# Designing a minibinder for a bacterial iron-sulfur cluster assembly protein

An exposed β-strand poses a mixed chemical problem: its backbone offers hydrogen bonds, while the side chains around it range from greasy to charged. The site on this bacterial iron-sulfur cluster assembly protein combined such a strand with a neighbouring helix and an acidic loop. A binder had to cover the hydrophobic parts without stranding the polar ones.

Target sequence: MAAGKPVPAPLDIAESLKSVFDPEIPTNVYDLGLIYDINVASSGDVVVLMTLTAPNCPAAGILPDDVAKTAAGVPGTARVGVILTFDVPWDKEMMSEIADVELGLTI

Starting minibinder, 77 residues: SPPSYYTGLNKVKPDPKEKKKIKELIDEVEKKDLSEKEAKKIFEEVSKIRPVSLIIYGDEPFPIKFVLKNIKKYLLN

Backbone model:
Amino acid sequence: MAAGKPVPAPLDIAESLKSVFDPEIPTNVYDLGLIYDINVASSGDVVVLMTLTAPNCPAAGILPDDVAKTAAGVPGTARVGVILTFDVPWDKEMMSEIADVELGLTI
Amino acid sequence: SPPSYYTGLNKVKPDPKEKKKIKELIDEVEKKDLSEKEAKKIFEEVSKIRPVSLIIYGDEPFPIKFVLKNIKKYLLN
Repeated sequence: MAAGKPVPAPLDIAESLKSVFDPEIPTNVYDLGLIYDINVASSGDVVVLMTLTAPNCPAAGILPDDVAKTAAGVPGTARVGVILTFDVPWDKEMMSEIADVELGLTI
Repeated sequence: SPPSYYTGLNKVKPDPKEKKKIKELIDEVEKKDLSEKEAKKIFEEVSKIRPVSLIIYGDEPFPIKFVLKNIKKYLLN
């Protein structure tokens, strides 16, 4: 238990990331498929593995910091690190069904 | 503006030779119980093979060994 609160579940972190939005695509980073993995240690330390829609995306200097900050606000979280990778590169097929509807990609 | 040809070049997963090298590097950290400073050097070597970036929230050092464990899990599975 970190700081007298239970260590968060990866799903608690994932839910918090639904408040973080890609600046170009009006969909949160979780439903957009940018979050590849979330790991929470027994210490409350959190690693979020993520990508961007493209390696040279203007969000590269902003979005990982926003993800890290948001995850750090989840009760029971200790330290937060975000691993940014493009291996495997993001593909629009990684989006959730909800994100497809919101973007008008499905008729 | 999205690079029209970038995704084709960067969609290739690590080949078996790259995976083996990355595994050897990360396993050395665990096997020899390396310090965080030494683990940081290993992270830099891994990133030269398959580039990754680490973004840390706050002022406190983040455990690089935890980062490497997650990279191993993700890239080698």

All structures and binding outcomes here were computed, and none was measured. In each round, a script edited the best design so far, called the parent.

## Round 1: Y57V+E60N

With Y57V+E60N, the modelled complex seemed more loosely bound, so the parent stayed. Binder loop residue Y57 had lain against target helix residues A68, K69 and A72. The shorter valine kept the backbone hydrogen bond to target V80 but missed A72, while N60 lost glutamate's faint contact with target R79. Either loss could have mattered.

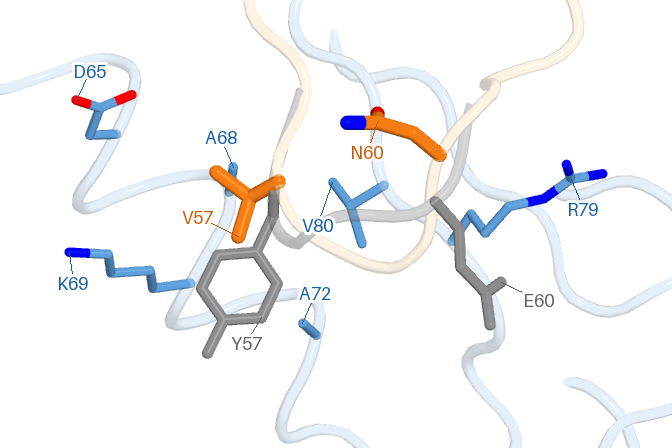
Y57V+E60N near target A68, K69, A72, R79 and V80, with old side chains in gray, new ones in orange and target residues in blue. Dashes in these pictures mark polar contacts in a single prediction; the text follows the consensus of the predictions, so the two can differ.

## Round 2: K11M+F66Q

The sequence containing K11M+F66Q was predicted to bind far more loosely, with no reliable placement on the target. Binder K11 had made no lasting contact, but F66, on the third helix, had covered target N39, A41, D45, V46 and V47. Putting a polar amide on that partly hydrophobic patch was the likelier cause.

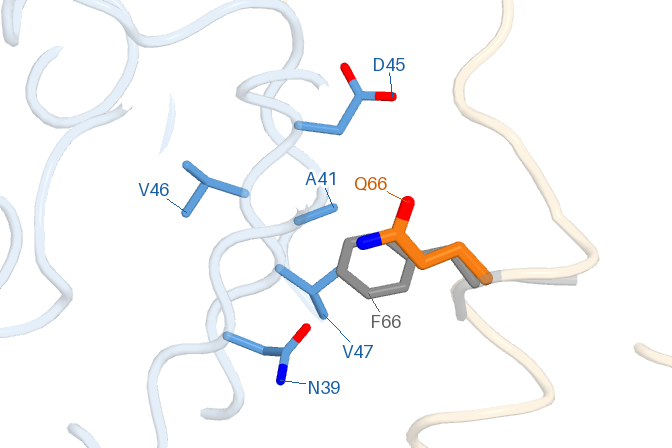
F66Q beside target N39, A41, D45, V46 and V47.

## Round 3: K13R+F62L

K13R+F62L underperformed the parent in the prediction. Binder position 13 stayed clear of the target. In the loop, F62 had spanned target D45, V47 and R79 through G81, and leucine fell short of V47. Binder L54 and F66 also shed contacts, although E60 settled against target R79. The broad ring probably supported the surrounding packing.

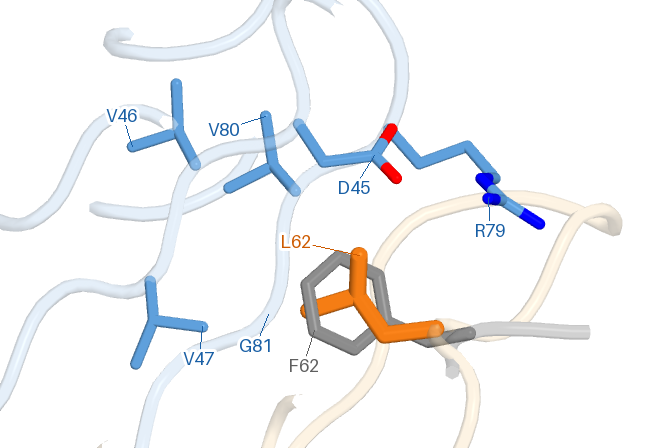
F62L among target D45, V47, R79, V80 and G81.

## Round 4: R50K+V52T

The modelled interface for R50K+V52T was likely worse than the parent's. Lysine preserved the salt bridge from binder loop position 50 to target D87 but lacked arginine's packing there. Threonine, valine's polar lookalike, only grazed target I83, where V52 had nestled, and the binder shifted.

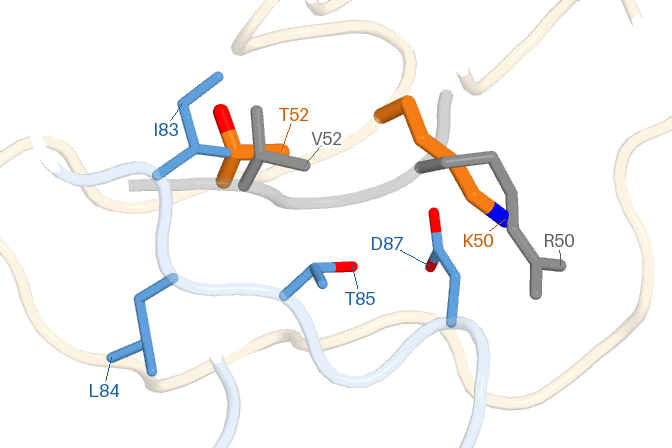
R50K+V52T near target I83, L84, T85 and D87.

## Round 5: I71F+K73F

Predicted binding went down with I71F+K73F. Binder helix residue K73 had formed a salt bridge with target D37 and a hydrogen bond with N39, neither of which a phenyl ring can supply. F71 lost isoleucine's light touch on target I83, so neither new ring found a steady partner.

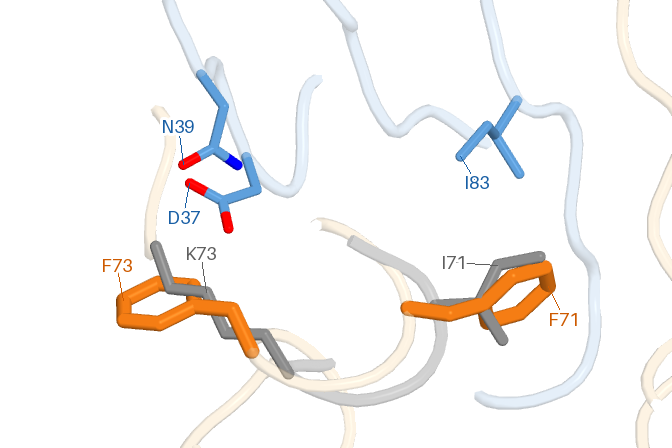
I71F+K73F near target D37, N39 and I83.

## Round 6: V67M+Y74H

With V67M+Y74H, the complex seemed looser in the model. On the binder helix, methionine reached beyond valine's partner, target I83, to V47 and G81, while binder L54 lost G81. H74 kept tyrosine's packing on target Y36 and L49 and moved its hydrogen bond from the backbone of V88 to that of D87. Methionine may have crowded L54, but the edits were not separated.

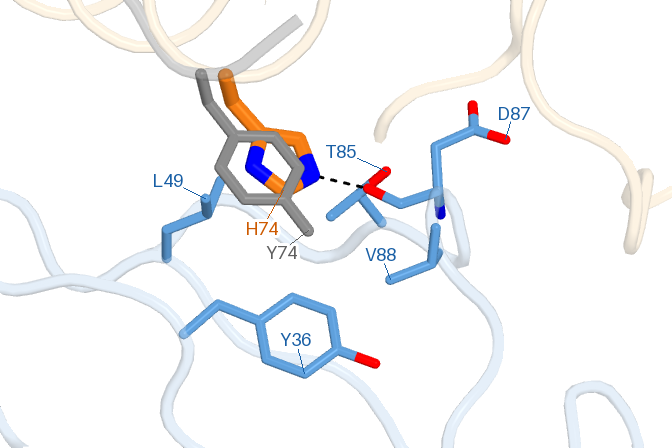
Y74H beside target Y36, L49, D87 and V88.

## Round 7: Y57R+F62S

The Y57R+F62S sequence was predicted to bind much more weakly and had no dependable binding position. Both rings of this binder loop were gone. Serine was probably too small to cover target V47 and G81, and arginine put a positive charge where tyrosine had met target K69.

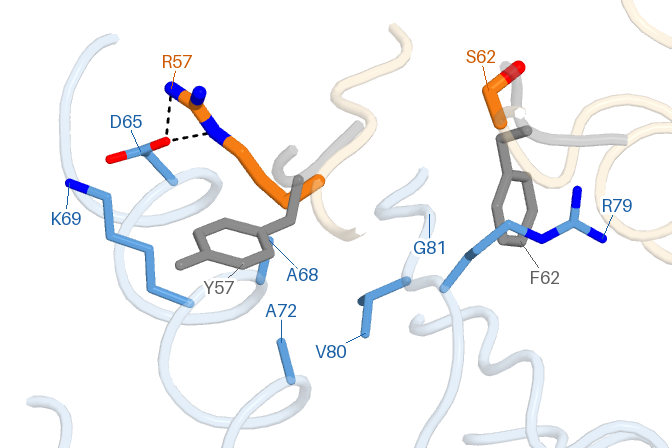
Y57R+F62S near target A68, K69, A72, R79, V80 and G81.

## Round 8: V12S+I55T

V12S+I55T outperformed the parent computationally and replaced it. On the binder strand, T55 kept isoleucine's contacts with target P64 and D65 and its backbone hydrogen bond with V82. Loop residue S12 brushed target V88, which valine had not. A hydroxyl may suit the neighbourhood of acidic D65, but the contacts barely explained the gain.

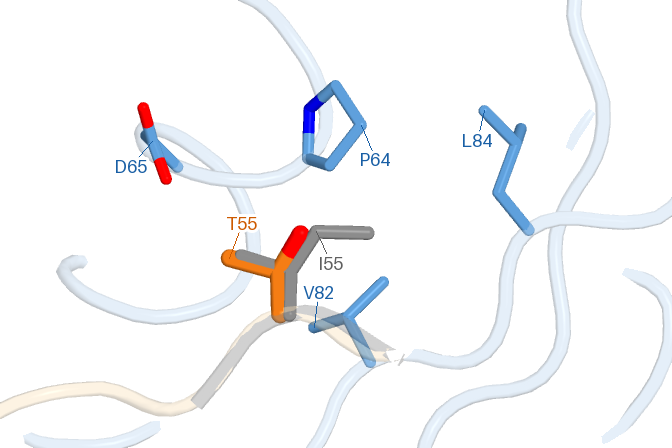
I55T beside target P64, D65, V82 and L84.

## Round 9: E60Q+F62L

The interface for E60Q+F62L was predicted to be far worse than the new parent's. Binder Q60 leaned more firmly on target R79 than glutamate had, but L62 held only D45 and R79, giving up V47, V80 and G81. This second setback with leucine again suggested that the patch needed a ring.

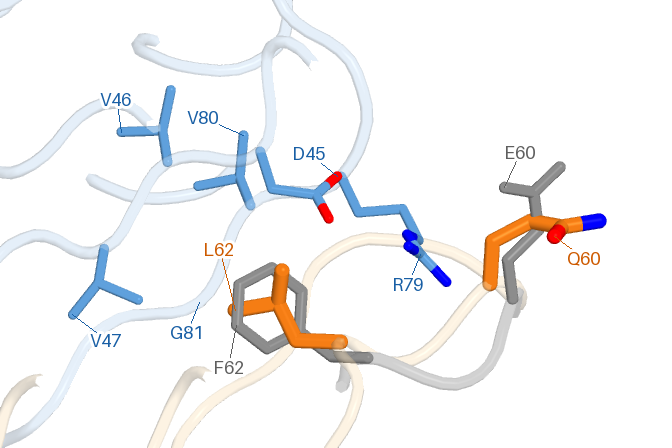
E60Q+F62L near target D45, V47, R79, V80 and G81.

## Round 10: V52T+P63E

Computed binding fell sharply with V52T+P63E, and the binder's placement became uncertain. Binder V52 had rested on target I83, and P63 on R79. Glutamate might seem a natural partner for arginine, but losing proline may have loosened the loop carrying F62. V52T had also featured in an earlier loss.

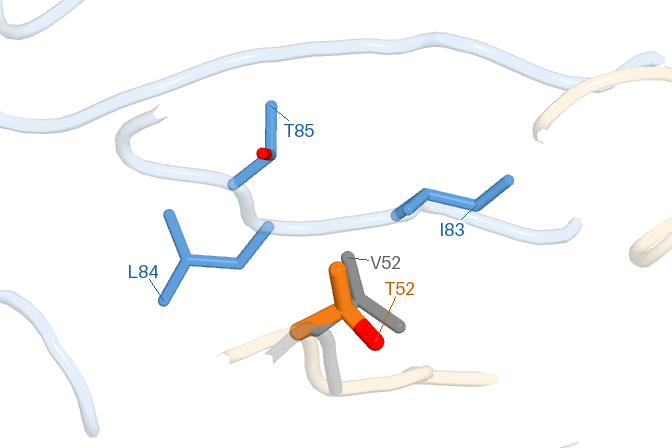
V52T beside target I83, L84 and T85.

## Round 11: E60R+P61V

With E60R+P61V, the predicted complex seemed less tightly bound. Binder V61 retained proline's backbone hydrogen bond to target R79, while R60 lost glutamate's slight contact with it. Repulsion between the arginines or a more flexible loop could have been responsible.

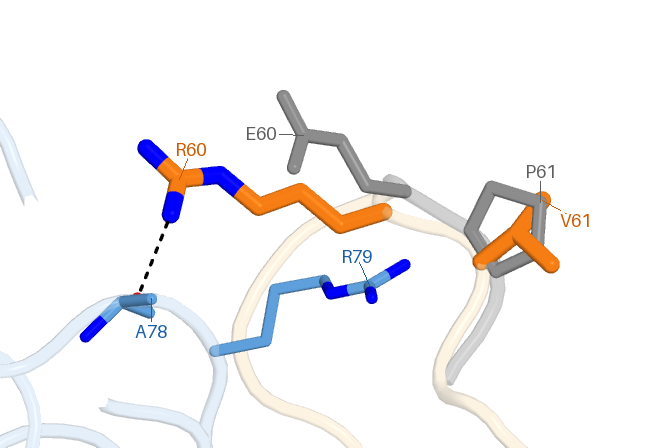
E60R+P61V near target A78 and R79.

## Round 12: E60A+I71M

The sequence containing E60A+I71M bound more loosely in the model. Binder positions 60 and 71 still only skimmed target R79 and I83, respectively, so the contacts offered no explanation. All replacements of E60 had removed its negative charge and lost ground, though always alongside another edit.

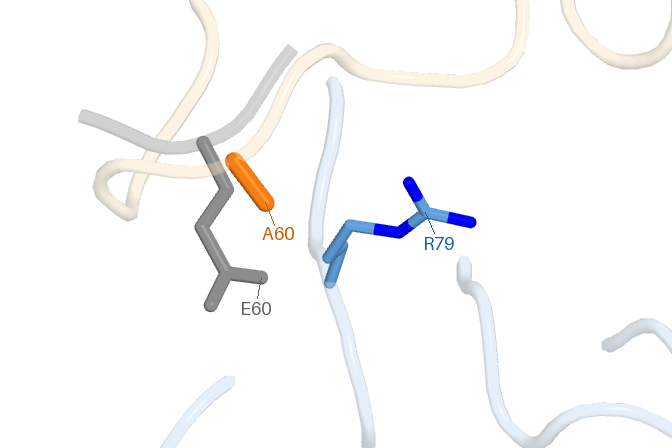
E60A beside target R79.

## Round 13: Y6K+P14I

Y6K+P14I beat the parent in the prediction and was carried forward. Binder loop residue Y6 had packed against target I35, Y36 and D37, with hydrogen bonds to the backbone of the latter two; lysine merely brushed them. However, I14 pressed on target D87 more than proline had, and binder Y5 gained target Y30 and I38. The loop may have settled more favourably, perhaps helped by a positive charge near D37.

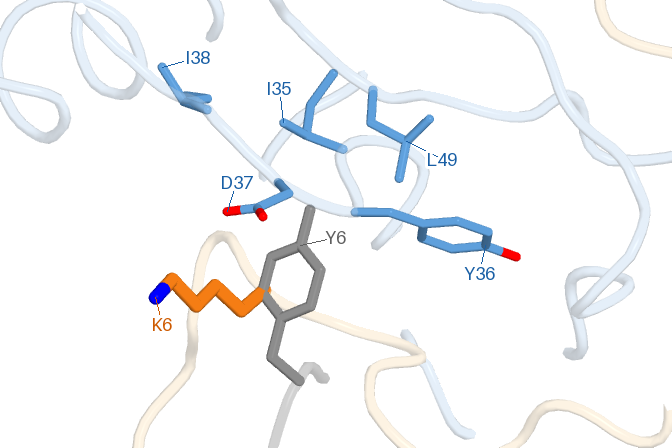
Y6K near target I35, Y36, D37 and I38.

## Round 14: T7V+Y57P

The modelled interface for T7V+Y57P was about equal to the parent's, and the edits were not kept. Binder V7 lost threonine's contacts with target G33 and M94. P57 still met target A68, K69 and V80, but missed A72 and, lacking an amide hydrogen, made no backbone bond to V80. Tyrosine thus appeared replaceable, perhaps because proline's rigidity compensated.

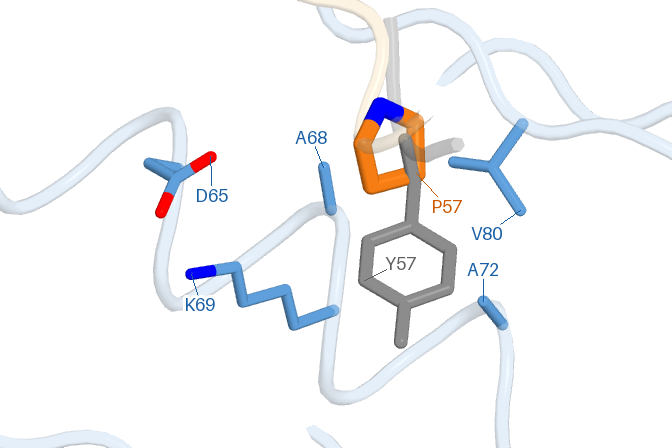
Y57P beside target A68, K69, A72 and V80.

## Round 15: F66M+Y74F

Predicted binding stayed put with F66M+Y74F, and so did the parent. Binder M66 covered phenylalanine's patch on the target except for N39, while F74 kept target Y36 and L49 and added V88. Set against the glutamine in round 2, this suggested that position 66 needed hydrophobic bulk more than aromaticity.

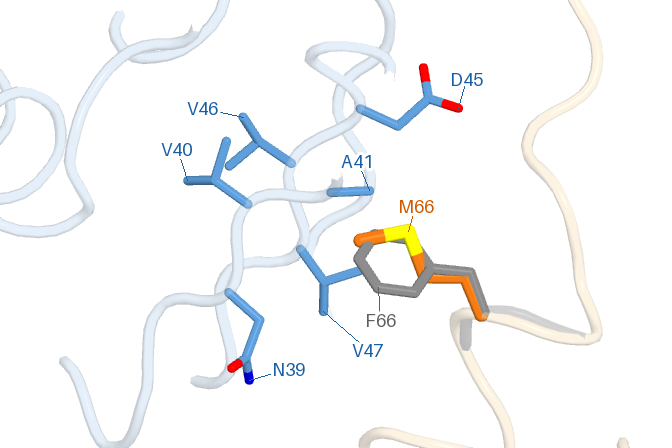
F66M among target N39, A41, D45, V46 and V47.

## Round 16: T7Q+I71V

With T7Q+I71V, the modelled complex seemed just as tightly bound, leaving the parent in place. Binder Q7 let go of target G33 and M94, and V71 grazed target I83 as isoleucine had. Binder Y5 lost its contacts while Y74 gained a hydrogen bond to the target's V88 backbone. T7's packing again looked dispensable.

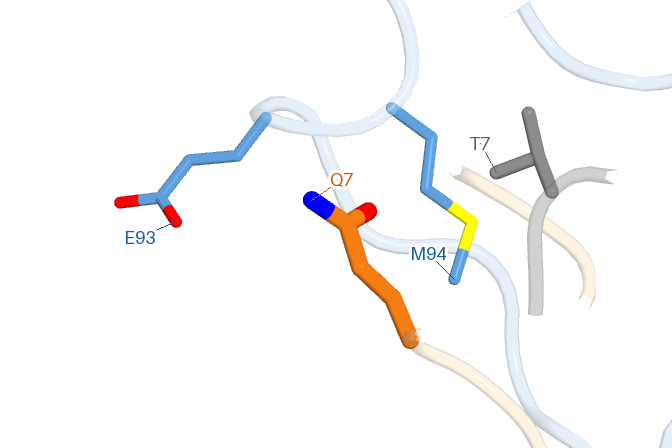
T7Q near target E93 and M94, with the old binder laid onto the new pose.

## Round 17: V52I+Y74H

The V52I+Y74H sequence was predicted to bind more tightly and became the parent. Binder H74 kept target Y36 and L49 and added a hydrogen bond to the D87 backbone. I52 traded valine's packing on target I83 for light contact along I83 through T85, while binder I71 closed onto I83. Since Y74H had also appeared in a loss, its value may have depended on the accompanying edits.

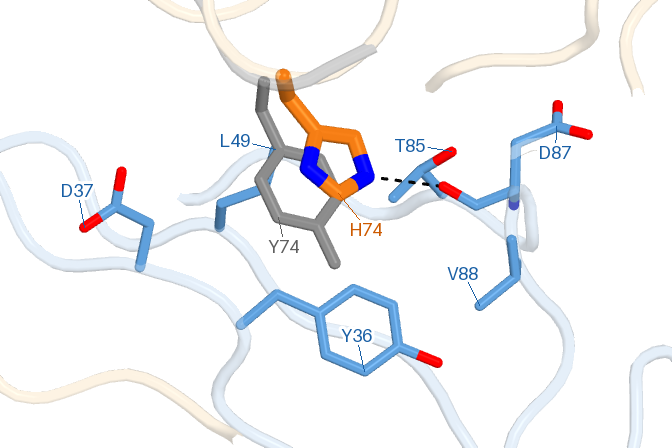
Y74H beside target Y36, L49, T85 and D87.

## Round 18: N70H+L75K

N70H+L75K fell far behind the parent in the prediction. At the binder helix's end, K75 turned leucine's slight touch on target D87 into a salt bridge and hydrogen-bonded to T85. But H70, though still bonded to target N39, lost asparagine's contact with V47, and binder K73 and H74 lost their hydrogen bonds to target N39 and D87. The new interactions apparently came at the expense of an established network.

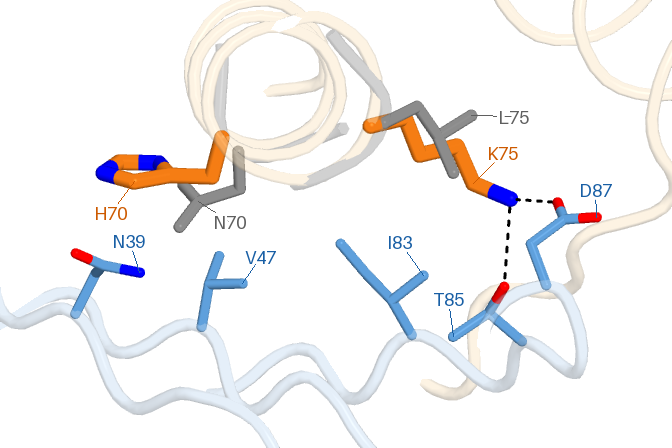
N70H+L75K near target N39, V47, T85 and D87.

## What this target wants

The best design came from round 17 and carried Y6K+V12S+P14I+V52I+I55T+Y74H. It was predicted to bind far better than the start, with a confidently modelled interface.

Final sequence: SPPSYKTGLNKSKIDPKEKKKIKELIDEVEKKDLSEKEAKKIFEEVSKIRPISLTIYGDEPFPIKFVLKNIKKHLLN

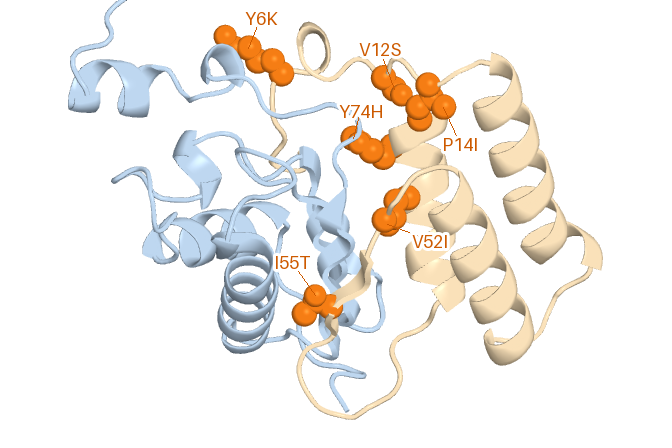
The final complex, with the target in pale blue, the binder in pale orange and side chains that differ from the start as orange spheres.

The predictions favoured backbone pairing of binder S53 and T55 with target L84 and V82, next to hydrophobic cover for the sheet around target V47. That cover came from an aromatic ring at binder position 62 and a large nonpolar residue at 66, with V67 and I71 on target I83. Binder position 74 accepted several rings against target Y36 and L49, and position 52 did best with valine or isoleucine.

At the polar rim, the models favoured keeping binder N70 and K73 against target N39 and D37, R50 against D87, and the E60, P61 and P63 loop beside R79. Because edits came in pairs, these preferences remain inferences. The predictions argued against shrinking binder F62, making positions 52 or 66 polar, replacing K73 with a hydrophobic residue, or adding a salt bridge at the cost of neighbouring hydrogen bonds.